Recognition of a GNAT family acetyltransferase by a helical minibinder

The binder covers a surface of helices, strands and loops on a GNAT family N-acetyltransferase from Bacillota. Its first helix lies mainly against the target's helices, while its second reaches across to the strands. All structures and outcomes described here are model predictions, and none has been measured.

Target sequence: MIEYRIANRNEIDEVFEVWKESVKATHDFLKEQDFDELKLQLRDYLDKVVIEVAYDTELKSILGFANVKDNNLNMLFLHPDSIGRGIGSSLFDYMMEKYSFLSLDVNKDNPKAKEFYLHKGFKVVSESPTDDDGRPYPILHMKKEL

Starting binder: SSMSPEELEAMRRLLKAMKKVIEEMEEEYLERREAGDDDDEEEDRRLKEALEEAKRMYYRLKRRVDNQ

Predicted starting complex, target first:
Amino acid sequence: MIEYRIANRNEIDEVFEVWKESVKATHDFLKEQDFDELKLQLRDYLDKVVIEVAYDTELKSILGFANVKDNNLNMLFLHPDSIGRGIGSSLFDYMMEKYSFLSLDVNKDNPKAKEFYLHKGFKVVSESPTDDDGRPYPILHMKKEL
Amino acid sequence: SSMSPEELEAMRRLLKAMKKVIEEMEEEYLERREAGDDDDEEEDRRLKEALEEAKRMYYRLKRRVDNQ
């Protein structure tokens, strides 16, 4: 029912649409021209990295995608319609099985994501502040112990 | 090890595009507040929350580039 695999080259446009829907709240406030440039640069980036998908063979659609680089989980995004179906957990488990990644980063002010990774066997090992004129966005660095 | 040169340059271009989006959203938020139009506080709250989410994503990705 759900197929976990590397995205086909002709699926990159659909991967971008999954990303776009996952950030729809941000997208709703953009001018068309500013969003067009973001789309171009994101598609270019996605074309240069290995993207894994959760594909629903009955719906014939991508439910989510992820990327691992340098032993780190870099991206994991879900189509909003897939939330609440356990797809995020099963995509994460697939990526762990295939890539054996040992590290990831999570924003400190996202405690739900932190708790998810704790349940997956990761723990916080350090924190990096981010300086910004208006507001810091500190990052928790998490690792899985062997 | 680290991102390839091509991957790194693509990420830098993506970050630049994301920063421009954030700056446009910040400008819109300030314009809505300065106009004194308070009849849609829910929409202003949604814009602020979307702006914060975009910033969180931006700075998480930027840290990866800065550590290269």
């Amino acid at each position: 029912m759900i197929e976990y695999r590397i995205a086909n080259r002709n699926e990159i446009d659909e991967v971008f649409e999954v990303w776009k829907e996952s950030v729809k709240a941000t997208h709703d406030f953009l001018k068309e021209q500013d969003f067009d440039e973001l789309k171009l640069q994101l598609r270019d980036y996605l074309d240069k990295v290995v993207i894994e998908v959760a594909y629903d063979t009955e719906l014939k659609s991508i439910l989510g995608f992820a990327n691992v680089k340098d032993n780190n989980l870099n991206m994991l995004f879900l189509h909003p319609d897939s939330i609440g179906r356990g797809i995020g957990s099963s995509l994460f488990d697939y990526m762990m099985e295939k890539y054996s990644f040992l590290s990831l980063d999570v924003n400190k002010d996202n405690p739900k994501a932190k708790e998810f990774y704790l349940h997956k066997g990761f723990k916080v090992v350090s924190e990096s502040p981010t300086d910004d004129d208006g507001r810091p966005y500190p990052i928790l660095h998490m690792k899985k112990e062997l | 090890s680290s991102m390839s040169p091509e991957e790194l340059e693509a990420m830098r271009r993506l970050l630049k595009a994301m920063k421009k989006v954030i700056e446009e959203m910040e400008e819109e938020y300030l314009e809505r507040r300065e106009a004194g139009d308070d009849d849609d506080e829910e929409e202003d709250r949604r814009l602020k929350e979307a702006l914060e989410e975009a910033k969180r994503m931006y700075y998480r990705l930027k840290r990866r580039v800065d550590n290269q």

Replacements are always in the binder. Each variant is built from the working design, the best so far, and compared with it.

1. Ala17 to Gly, Arg56 to Lys and Tyr59 to Trp are together predicted to destabilize the complex greatly. Ala17 rested against target Glu37, Leu38 and Gln41, Arg56 formed a salt bridge with target Asp109, and Tyr59 lay on target Tyr137. Glycine may weaken the helix, but the variant has no reliable pose to interpret.

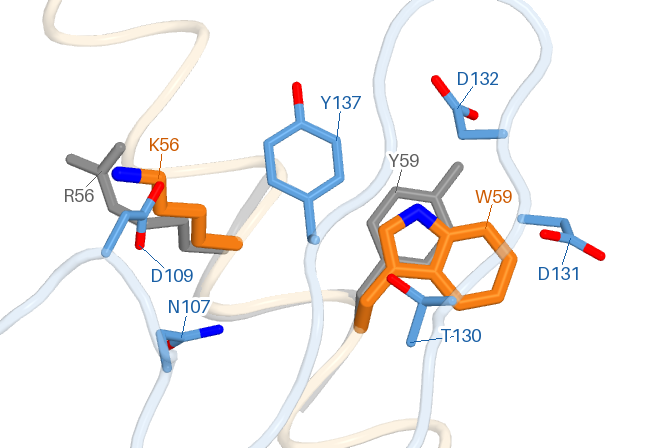
Tyr59 to Trp and Arg56 to Lys, overlaid on the earlier pose, with old side chains gray, new ones orange and target residues, including Asp109 and Tyr137, blue. Only one of the repeated predictions is pictured each time, with dashes for its possible hydrogen bonds; only those that persist from model to model count as bonds in the text.

2. With Ser2 to Asp, Met18 to Asp and Lys55 to Leu, computed binding falls sharply. The original residues met target Asp70, Leu38 and Tyr137, respectively, Met18 only lightly. Acids may be unwelcome beside an aspartate and a leucine, although the model cannot place this variant with confidence.

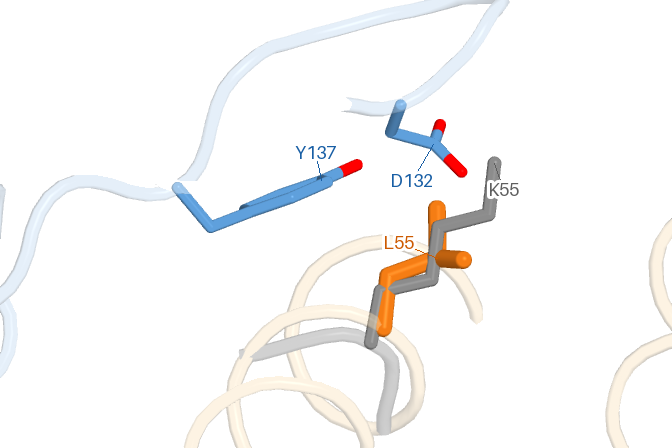
Lys55 to Leu, overlaid on the earlier pose near target Asp132 and Tyr137.

3. Ile22 to Leu is predicted to be beneficial and enters the working design. Neither side chain makes lasting contact with the target. Elsewhere, binder Tyr59 gains contact with target Thr130, and binder Arg63 a hydrogen bond to target His141. The benefit is presumably indirect, perhaps because leucine suits a helix better than beta-branched isoleucine.

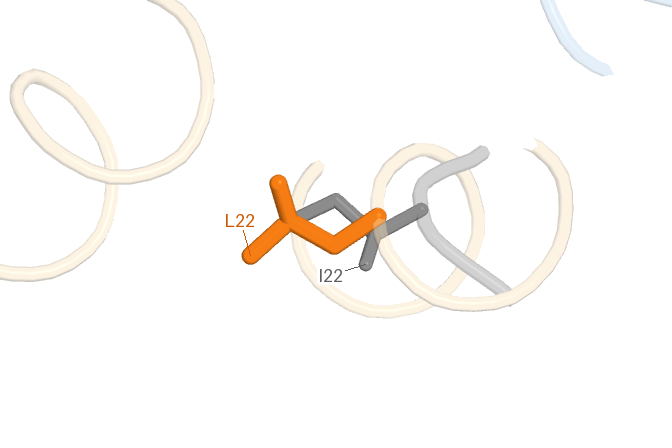
Ile22 to Leu, with no target residue near enough to draw.

4. The variant with Glu23 to Lys, Glu27 to Asp and Arg64 to Glu outperforms in silico, and all three are kept. The contacts do not explain why. Arg64 gives up a salt bridge with target Asp70 and hydrogen bonds to target Lys69 and Asn74. Glu64 and Lys23 each approach a like charge, target Asp70 and Arg135 respectively, while position 27 stays clear of the interface.

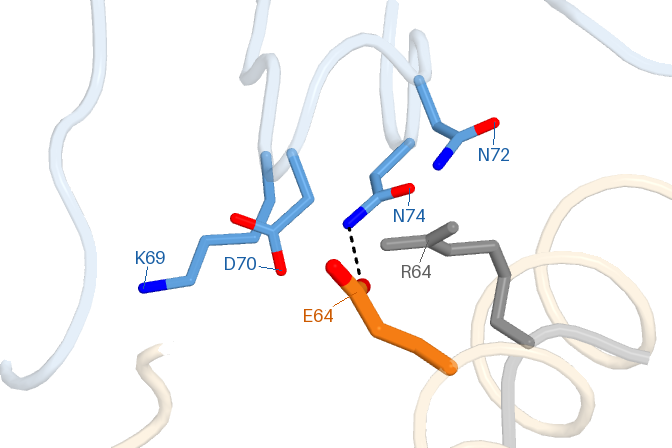
Arg64 to Glu beside target Lys69, Asp70, Asn72 and Asn74.

5. Lys19 to Arg, Met25 to His and Tyr59 to Asn are predicted to be very harmful in combination. Position 19 loses its salt bridge with target Asp132, and Asn59 touches target Ile139 where the aromatic ring covered Asp131 and Tyr137. His25 still meets target Thr26 and adds Leu30. Either the lost ion pair or the lost ring could be responsible.

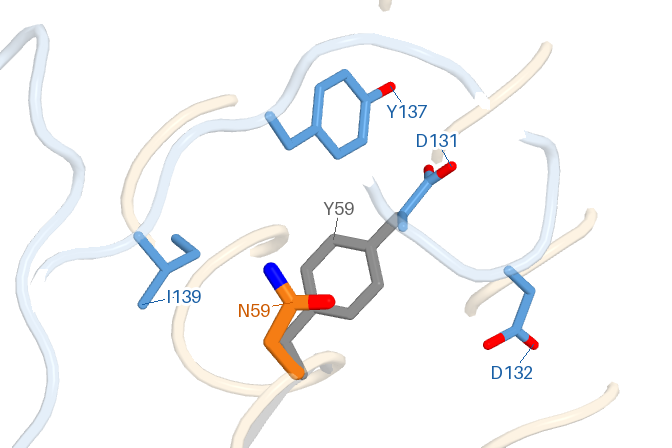
Tyr59 to Asn among target Asp131, Asp132, Tyr137 and Ile139.

6. Computed binding goes down with Leu61 to Met, Arg63 to Tyr and Glu64 to Ala. Tyr63 spreads over target Ser128, Thr130, Ile139 and His141 but forfeits the arginine's salt bridge with target Asp105. Met61 loses touch with target Asn74, and Ala64 has no regular partner. The tyrosine's wider reach apparently cannot offset the other changes.

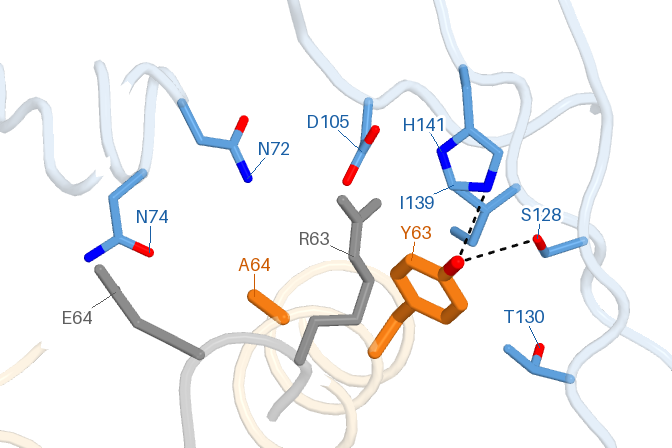
Arg63 to Tyr and Glu64 to Ala near target Asn74, Asp105, Ile139 and His141.

7. Leu61 to Arg is predicted to be strongly deleterious. Arginine retains the leucine's contact with target Asn74 and adds a hydrogen bond to its backbone, while neighboring binder Arg60 loses contact with that residue. The site probably suits a compact nonpolar group better than a long, charged one.

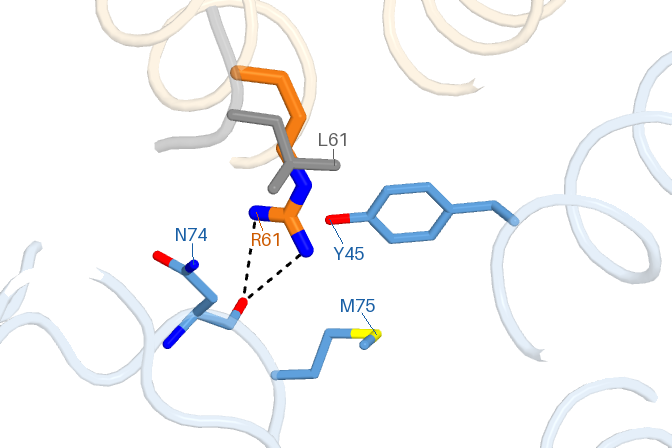
Leu61 to Arg beside target Tyr45, Asn74 and Met75.

8. A variant carrying Val21 to Arg, Glu52 to Asp and Arg56 to Ala underperforms badly in silico. Arg21 hydrogen bonds to the backbone of target Asp34 but brings a charge against target Leu30 and Leu38, plausibly at a cost in desolvation. Asp52 gains a hydrogen bond to target Asn107, and Ala56 no longer reaches target Asp105.

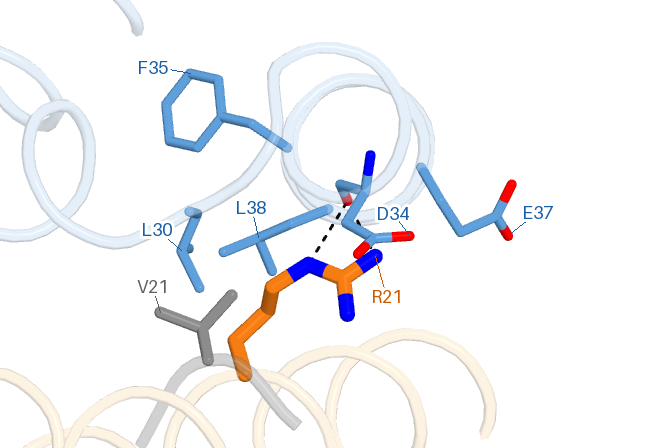
Val21 to Arg among target Leu30, Asp34, Phe35 and Leu38.

9. Glu7 to Ile, Glu24 to Pro and Arg63 to Pro are predicted to destabilize the complex severely. Glu7 and Arg63 formed salt bridges with target Lys69 and Asp105, and Glu24 hydrogen bonded to the backbone of target Lys31. The new side chains can do none of this, and a proline in each helix likely disturbs the fold. No dependable pose emerges.

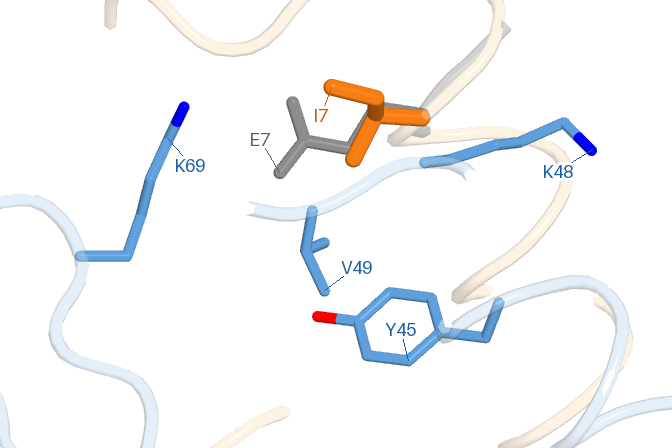
Glu7 to Ile, overlaid on the earlier pose near target Val49 and Lys69.

10. After Glu6 to Asn, computed binding drops steeply. Both side chains merely graze target Lys48, so direct contacts explain little. Weaker attraction to that lysine, or a less stable start to the helix, may contribute. Farther along, binder Val21 and Glu24 lose contact with target Leu30 and Lys31, respectively.

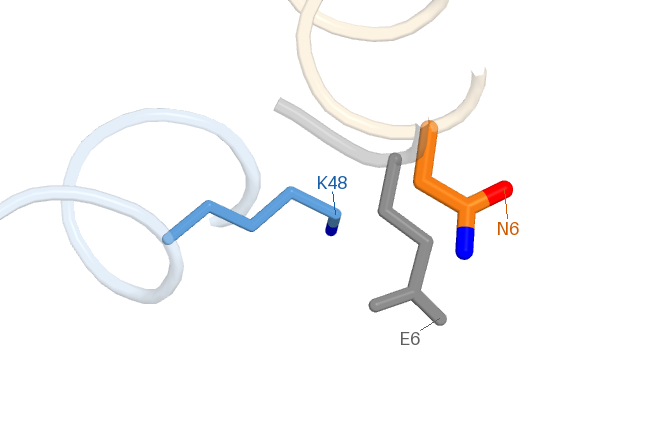
Glu6 to Asn beside target Lys48.

11. Met25 to Ala, Arg32 to Thr and Leu61 to Ala are jointly predicted to be highly deleterious. The shorter side chains withdraw from target Thr26, Phe29 and Asn74, respectively, and Ala25 only brushes target Leu30. Lost packing is a likely cause, though each replacement's share is unknown.

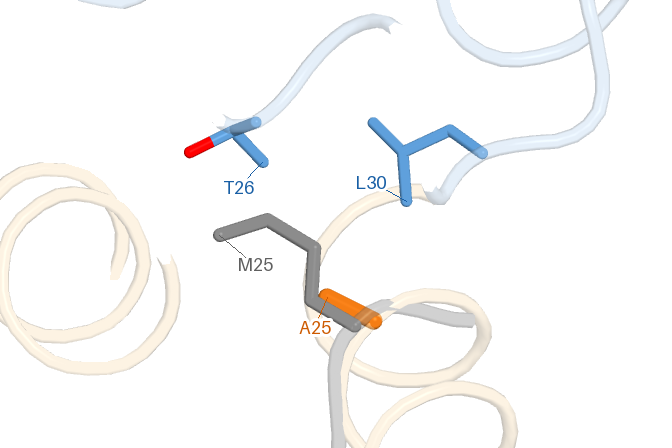
Met25 to Ala near target Thr26 and Leu30.

12. Glu64 to Gln underperforms in silico. The amide removes the like-charge pairing with target Asp70 and hydrogen bonds to target Asn74, so the local contacts do not account for the decline. Elsewhere, binder Val21 and Glu24 lose contact with target Asp34. The carboxylate may serve the binder's own helix, near Arg60 and Arg63.

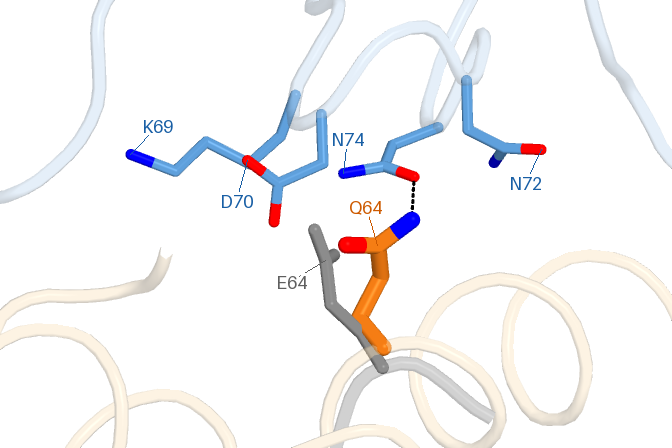
Glu64 to Gln beside target Lys69, Asp70, Asn72 and Asn74.

13. Met57 to Glu is predicted to be very harmful. Methionine nestles against target Met75 and Phe77, whereas glutamate finds no stable partner and the binder shifts position. This nonpolar patch probably needs a hydrophobic side chain and tolerates a carboxylate poorly.

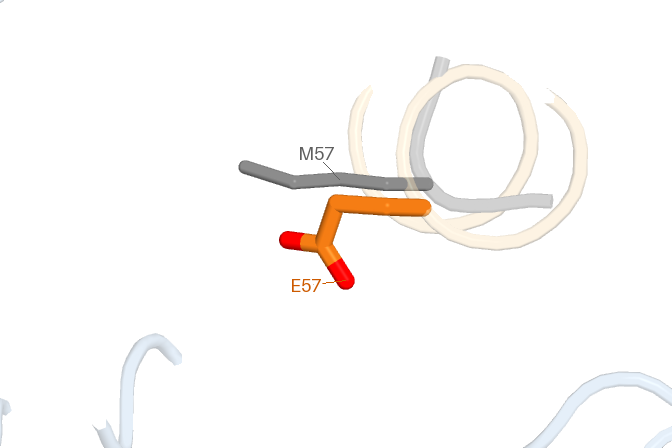
Met57 to Glu, with the old binder overlaid on the new pose and no target residue near enough to draw.

14. Asp27 to Ala, Glu43 to Ala and Val65 to Leu are predicted to stabilize the complex and join the working design. None of the new side chains holds a contact with the target, and position 43 leaves target Phe29. Binder Glu52 gains a hydrogen bond to target Asn107. All three replacements favor helix formation, which may underlie the improvement.

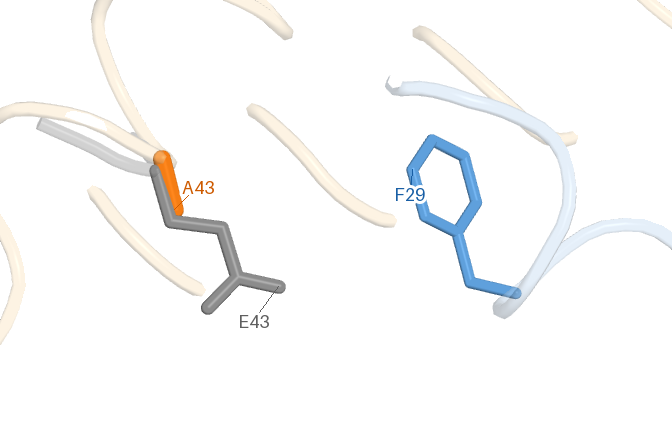
Glu43 to Ala near target Phe29.

15. Computed binding falls a long way with Met11 to Trp, Arg13 to Tyr and Met57 to Thr. Met11 lay on target Tyr45, Arg13 engaged target Gln41 and Asp44, and Met57 covered target Met75 and Phe77. Crowding, a lost salt bridge and reduced nonpolar contact are all possible causes, but the pose is too uncertain to distinguish them.

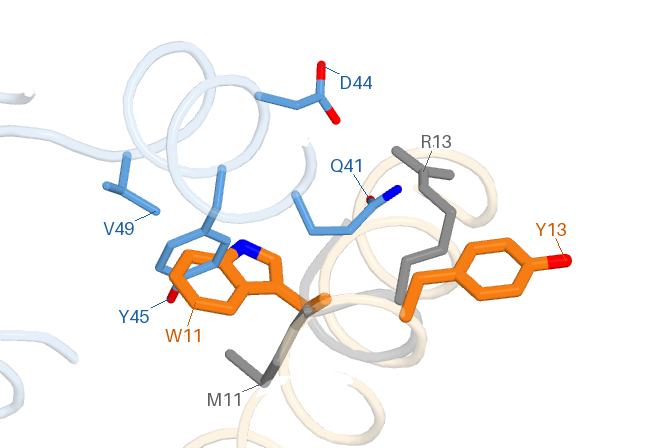
Arg13 to Tyr and Met11 to Trp, overlaid on the earlier pose near target Gln41, Asp44 and Tyr45.

16. The combination of Val21 to Leu, Arg60 to Lys and Glu64 to Asp underperforms by a wide margin in silico. Lys60 still touches target Asn72 but loses the arginine's hydrogen bond there and its salt bridge with target Asp105. Asp64 is apparently too short to keep the hydrogen bond Glu64 now makes to target Asn74. Leu21 exchanges target Asp34 for Phe35. Even conservative replacements can undo a polar network.

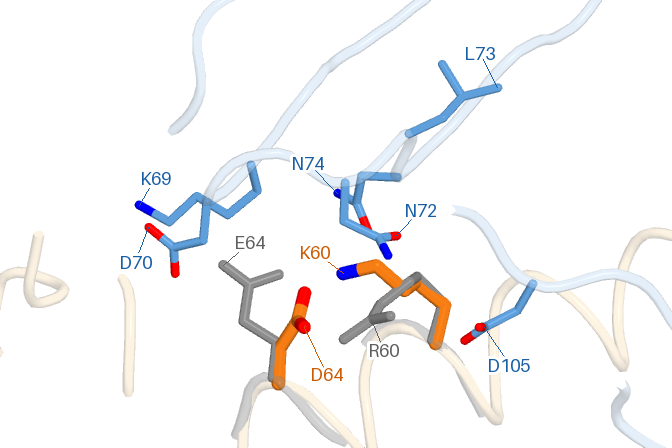
Arg60 to Lys and Glu64 to Asp near target Asn72, Asn74 and Asp105.

The best design is variant 14, which far outperforms the start in silico and has a confidently modelled interface. It carries Ile22 to Leu, Glu23 to Lys, Glu27 to Ala, Glu43 to Ala, Arg64 to Glu and Val65 to Leu.

Final binder: SSMSPEELEAMRRLLKAMKKVLKEMEAEYLERREAGDDDDEEADRRLKEALEEAKRMYYRLKRELDNQ

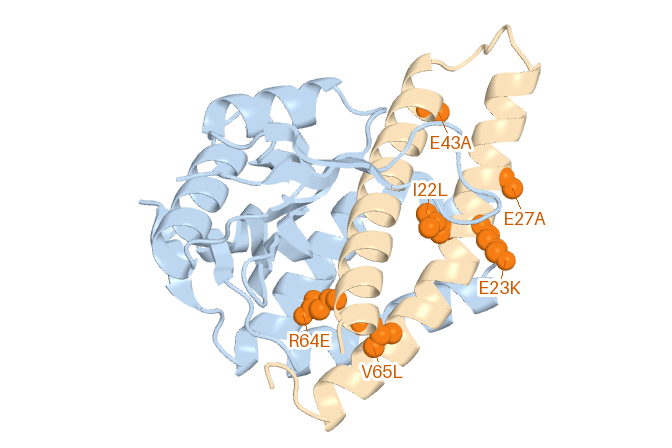
The final complex, with the target pale blue, the binder pale orange and side chains that differ from the start as orange spheres.

The predictions favor nonpolar packing bordered by charged side chains. On the binder's first helix, Ala10, Met11, Leu14, Ala17, Val21 and Met25 cover a strip that includes target Tyr45, Leu42, Leu38, Leu30 and Phe29. On the second, single replacements support hydrophobic Met57 against target Met75 and Phe77, and Leu61 against target Asn74.

Around this core, the favored design pairs binder Glu7 with target Lys69, binder Arg13 with target Asp44, and binder Arg60 and Arg63 with target Asp105, while binder Tyr59 lies on target Thr130 and Asp131. These were altered only in combination, so their individual worth is uncertain. Glutamate is preferred to asparagine at binder position 6 and to glutamine at 64.

The predictions argue against charges at binder positions 57 and 61 and, less directly, against helix-breaking residues and shortened interface side chains. They favor helix-forming residues away from the interface, and an added hydrogen bond alone does not signal improvement.